The target was an HTH rpiR-type domain-containing protein, or possibly a single domain of it.

Target sequence: MSKYNKLWQYIKDNKAGDFELSFDELGQQAGVALDHSFLRYKKELPAYGFEVQKISLKNKVVKFHQL

Starting binder, a 79-residue minibinder: MSLEERIREAVRKSIGASSLKEMVNEALFRAGMVAAEEGLPILLSPEEVYEKVKGLSREEAAEKMVELIMERIKRLKNQ

Backbone model:
Amino acid sequence: MSKYNKLWQYIKDNKAGDFELSFDELGQQAGVALDHSFLRYKKELPAYGFEVQKISLKNKVVKFHQL
Amino acid sequence: MSLEERIREAVRKSIGASSLKEMVNEALFRAGMVAAEEGLPILLSPEEVYEKVKGLSREEAAEKMVELIMERIKRLKNQ
């Protein structure tokens, strides 16, 4: 199972359209602190119907888009 | 700008982090984004990197991290 499986399931179950989540919210929903491994694992997200649109390290948020 | 220069710039943006541990995490994230744009999705252990830079100044840690990241990139390119 993926390190971020709980996060992807949360997104599938709770989100629609375009939205953003803070790094803190992402870590809470994933059950692990967000780190650069997110860059590899985000490739799993399209199977849940979403994609990462933008990562902002300045604002500490990730923007998502529903496919 | 060369890939190494972009990696160095990305790592050095993290020098102001609240702790050395946070600097490592931020630097790996920033450098990881740069490398991923070039099709080189690096993955280093933040814990192992921290152990290698623990006790160094922020400037020394930044240069060591650039070295470690560039080493990883070169290995990926040679596969």

The site centered on a helical stretch of the target carrying H36, S37, L39 and R40, with the hydrophobic F23, L34, I55 and L57 nearby. The binder met it with helix 2, the following loop and the start of helix 3.

All structures and effects on binding described here came from computation, not experiment. Each design was compared with the parent sequence, meaning the best one up to that point, and substitutions always refer to the binder.

## Design 1: G32M+M33W

In binder helix 2, G32 grazed target L39, while M33 rested against target L39 and L57. Enlarging both was computed to be unfavorable, and the parent sequence was kept. No reliable binding pose emerged. Crowding was a plausible cause, though neither substitution could be singled out.

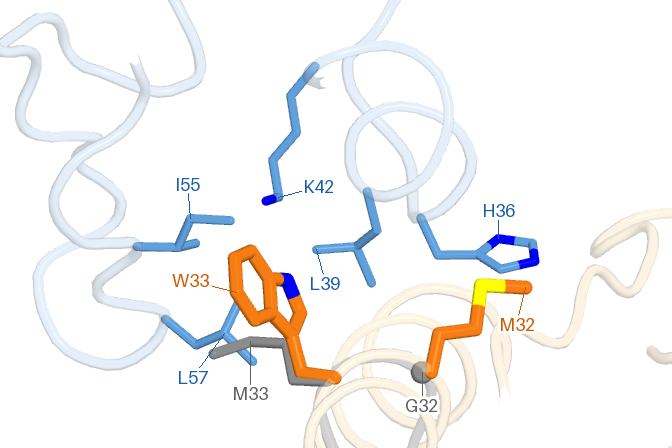
G32M+M33W overlaid on the parent pose near target L39, I55 and L57, with old side chains gray, new ones orange and target residues blue. Each close-up shows one of several predicted models, with close polar atoms joined by dashes; only those that persist from model to model count as bonds in the text.

## Design 2: F29Y+L43V

Binder F29, in helix 2, nestled among target F23, L34, D35, H36, L39, I55 and L57, and binder loop residue L43 lay against target H36, S37 and R40. The modelled interaction got weaker, so the pair was dropped. The binder could not be placed with confidence. A hydroxyl in a greasy pocket, a shorter loop side chain, or both may have been responsible.

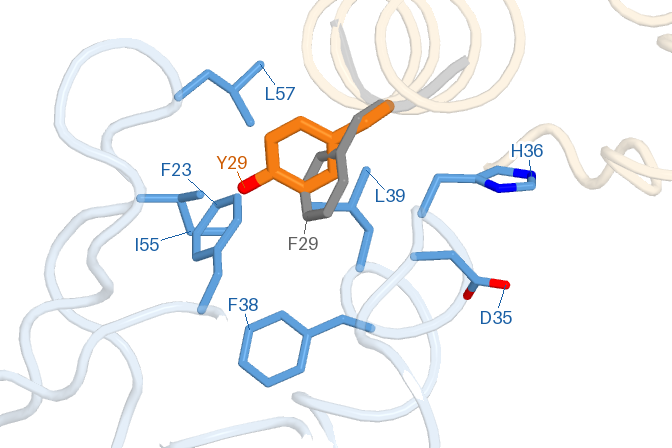
F29Y overlaid on the parent pose, among target F23, L39, I55 and L57.

## Design 3: I42K

Binder loop residue I42 only brushed target H36 and R40. Lysine was predicted to be deleterious and was not kept. Its contacts were uncertain, but a positive charge near target R40 may have been repelled.

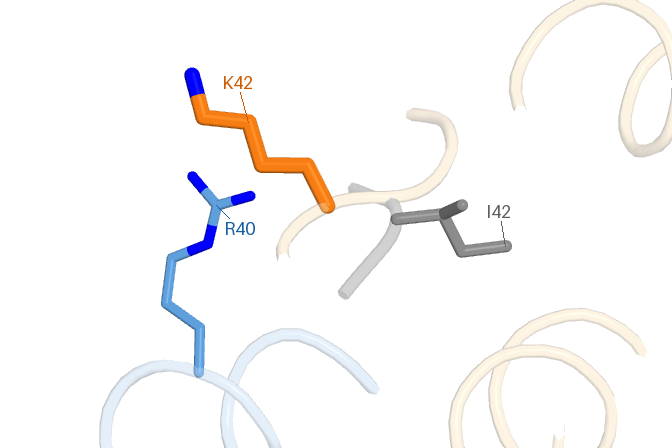
I42K overlaid on the parent pose beside target R40.

## Design 4: P41D

P41, in the binder loop, made a backbone hydrogen bond to target R40. With aspartate the modelled interaction got stronger, and this became the parent sequence. D41 packed against R40 and formed a salt bridge with it, while binder F29 gained contact with target F38. Charge pairing with this basic edge of the site probably explained the gain.

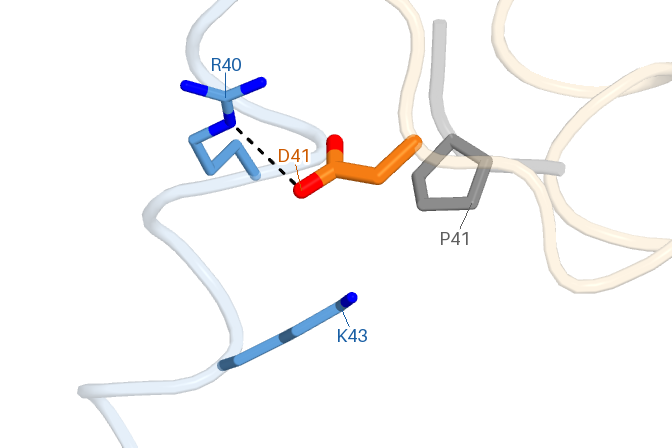
P41D with target R40 and K43.

## Design 5: L28Y+L43D

Binder L28, in helix 2, leaned on target H36, and binder L43 covered target H36, S37 and R40. The combination was computed to be strongly unfavorable and was discarded. No dependable pose was found. Replacing both leucines may have disrupted the nonpolar packing around H36.

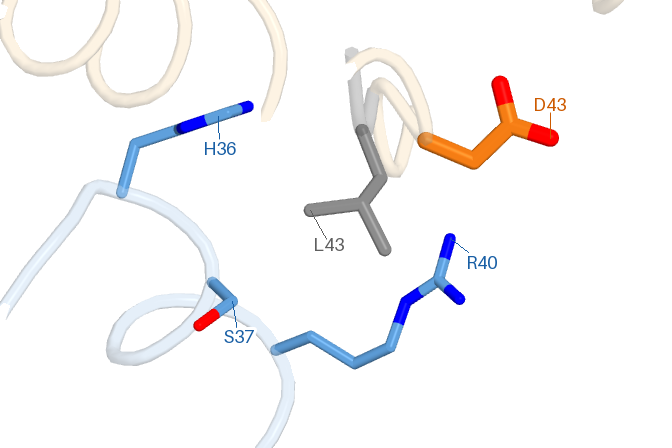
L43D overlaid on the parent pose near target H36, S37 and R40.

## Design 6: L43W

This time binder L43, lying against target H36, S37 and R40, was changed alone. Tryptophan was predicted to be neutral, leaving the parent sequence in place. W43 still touched H36 and S37 but not R40, and binder P46 lost a contact with target D35. The position apparently tolerated a larger hydrophobic group without profiting from it.

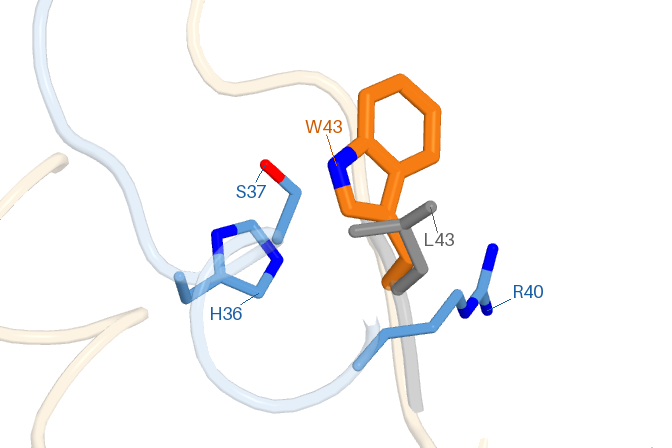
L43W with target H36, S37 and R40.

## Design 7: F29H

Binder F29 occupied the pocket that included target F23, F38, L39, I55 and L57. Histidine made the modelled interaction much weaker and was rejected. The complex no longer had a well-defined pose. A smaller, more polar ring probably filled this hydrophobic pocket poorly and cost more to remove from water.

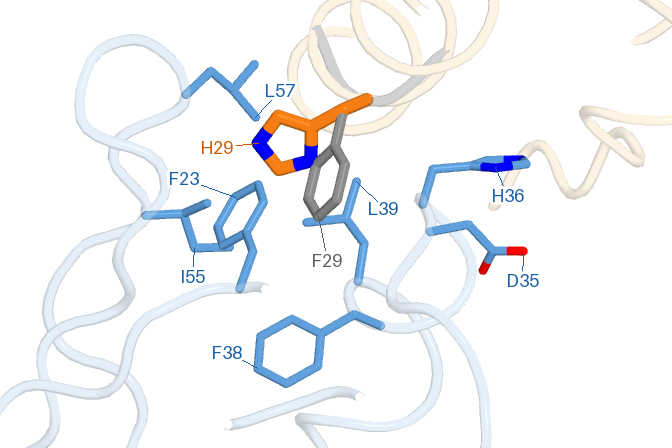
F29H overlaid on the parent pose, among target F23, F38, L39, I55 and L57.

## Design 8: R30L

R30, in binder helix 2, packed against target L57. Leucine was predicted to be strongly deleterious and was not carried forward. With no trustworthy pose, contacts could not explain the loss. Arginine's long reach or its charge may have mattered.

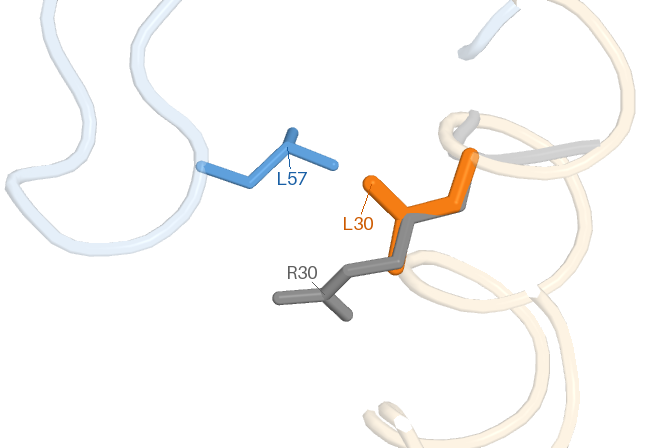
R30L overlaid on the parent pose beside target L57.

## Design 9: A31G+A36E

Neither A31 nor A36, both in binder helix 2, touched the target consistently. Together the substitutions were computed to be favorable, and both entered the parent sequence. Binder E36 formed a salt bridge with target K42, G31 made no steady contact, and binder P46 lost its contact with target D35. The new charge pair was the likelier contributor, although this design did not separate the two.

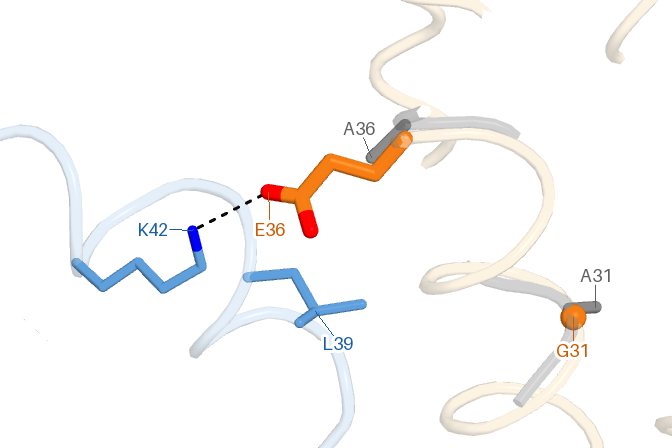
A31G+A36E with target L39 and K42.

## Design 10: R30L

Binder R30, still resting on target L57, was replaced again in the updated parent sequence. The modelled interaction got weaker, so arginine stayed. Here a pose was obtained, with L30 also touching L57. Hydrophobic contact alone therefore seemed not to capture what arginine supplied.

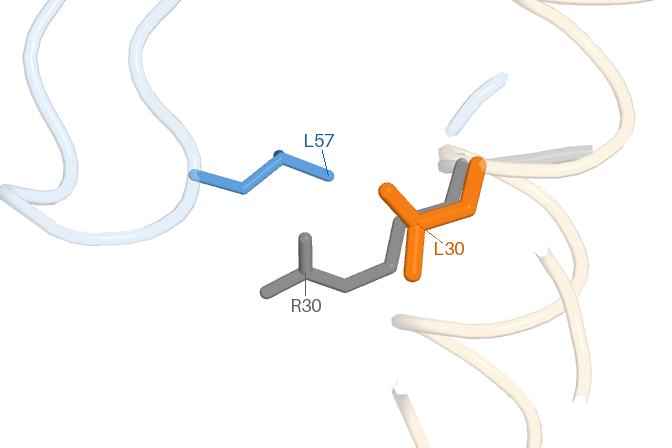
R30L with target L57.

## Design 11: E22H+P46Q

E22, in binder helix 2, formed a salt bridge with target K60, and P46, in binder helix 3, sat against target H36. The pair was predicted to be beneficial and was carried forward. H22 had no steady partner, while Q46 packed against target D35. Binder N25 also gained contact with D35, and binder M33 with target I55. This broader packing may have outweighed the lost salt bridge, but neither substitution was tested alone.

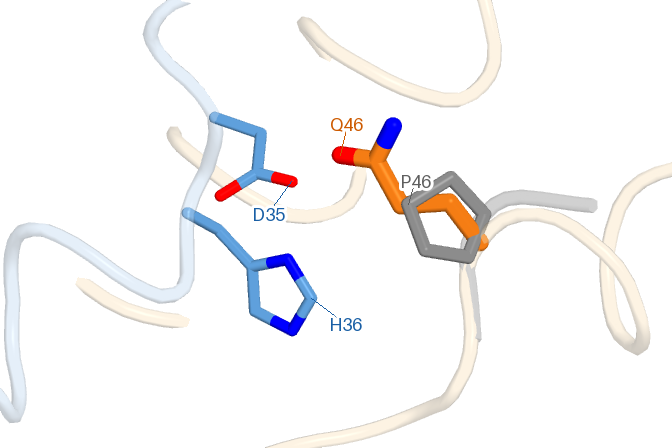
P46Q with target D35 and H36.

## Design 12: L28H

Binder L28 lay against target H36. Histidine here was computed to be highly unfavorable, and leucine was retained. H28 still touched H36, and binder N25 gained a hydrogen bond to that residue's backbone. However, binder E26 lost its salt bridge with target K60, and binder Q46 its contact with target D35. A polar ring probably seated the helix less well than leucine.

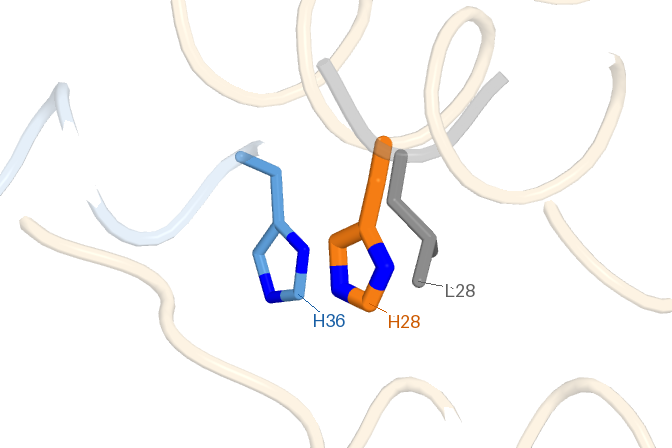
L28H with target H36.

## Design 13: E36L

Binder E36 was paired with target K42. On switching to leucine, the modelled interaction got much weaker, so the parent sequence stood. L36 made only glancing contact with target L39 and K42. This single substitution supported the inference that the salt bridge drove the gain from A31G+A36E.

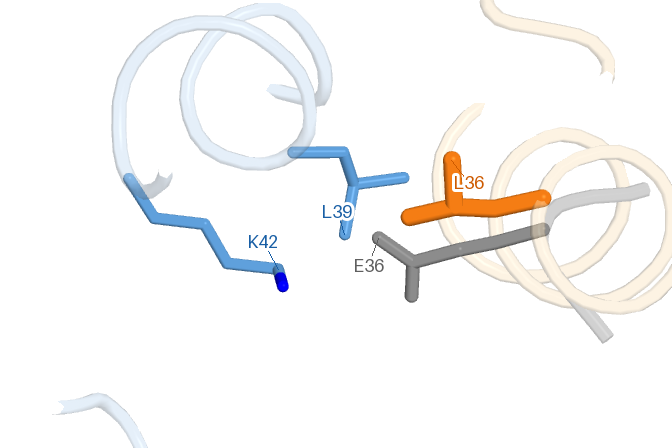
E36L with target L39 and K42.

## Design 14: L43D

Binder L43 spanned target H36, S37 and R40. Aspartate on its own was predicted to be strongly deleterious and was set aside. D43 formed a salt bridge with R40, but binder D41 lost its packing and salt bridge there, and binder F29 lost contact with target L34. The two aspartates apparently competed for one arginine, so leucine's packing was sacrificed for little return.

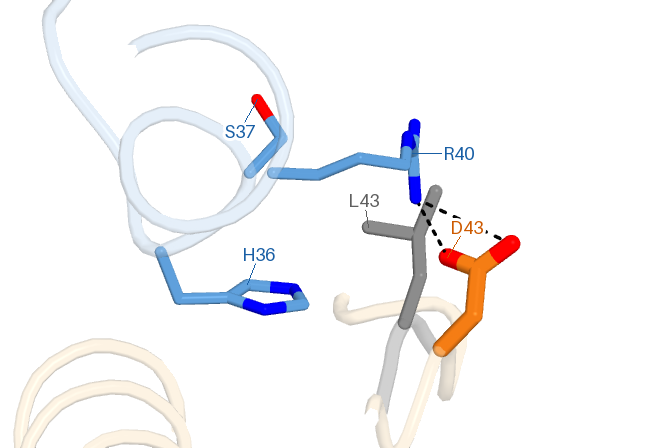
L43D with target H36, S37 and R40.

## Design 15: R30E+D41P

Binder R30 touched target L57, while binder D41 packed against target R40 and formed salt bridges with R40 and K43. This pair was computed to be very unfavorable and was dropped. No reliable pose remained. Restoring proline undid an earlier gain, and reversing the charge at position 30 may have added to the cost.

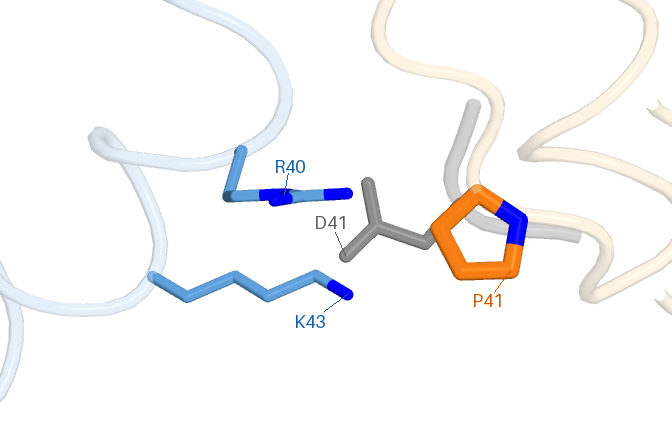
D41P overlaid on the parent pose near target R40 and K43.

## Design 16: G32A

Binder G32 scarcely reached target L39. With alanine the modelled interaction got stronger, and the substitution was kept. A32 packed against target H36, and binder N25 gained a hydrogen bond to the backbone of target L34. A methyl group probably filled a small gap, and alanine also favors helices more than glycine does.

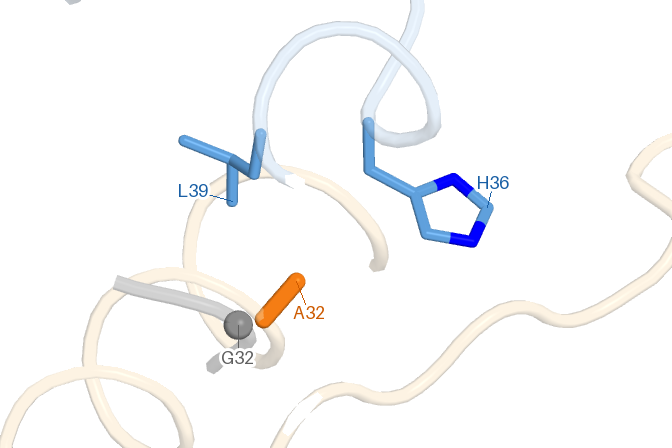
G32A with target H36 and L39.

## The resulting binder

The best design carried E22H+A31G+G32A+A36E+P41D+P46Q. Its modelled interaction was much stronger than the starting binder's, and its interface was predicted with confidence.

Final sequence: MSLEERIREAVRKSIGASSLKHMVNEALFRGAMVAEEEGLDILLSQEEVYEKVKGLSREEAAEKMVELIMERIKRLKNQ

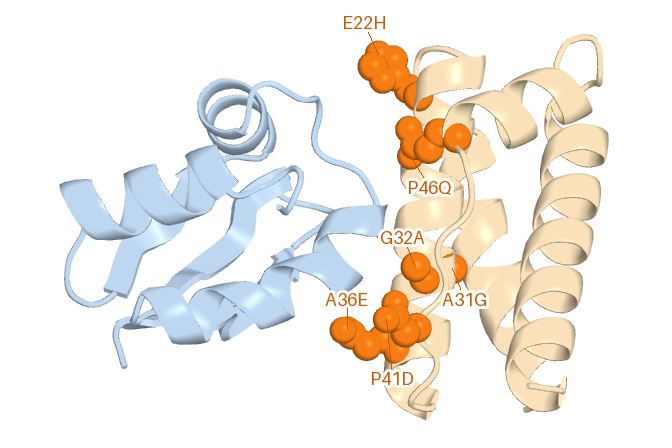
The final complex, with the target pale blue, the binder pale orange and side chains that differ from the start as orange spheres.

## What this target wants

The predictions favored a hydrophobic center on binder helix 2: phenylalanine at 29 in the pocket, leucine at 28 and a small alanine at 32 against target H36. Methionine at 33, never varied alone, covered target L39, I55 and L57, and arginine was preferred at binder position 30. In the binder loop, position 43 suited a sizeable hydrophobic side chain, while L44 made a backbone hydrogen bond to target H36.

At the rim, the predictions favored acids facing the target's basic residues: binder E36 with target K42, and binder D41 with target R40 and K43. Binder E26 likewise paired with target K60. They disfavored polar replacements at binder positions 28, 29 and 43, lysine at 42, leucine at 30 or 36, and extra bulk at 32 and 33 together.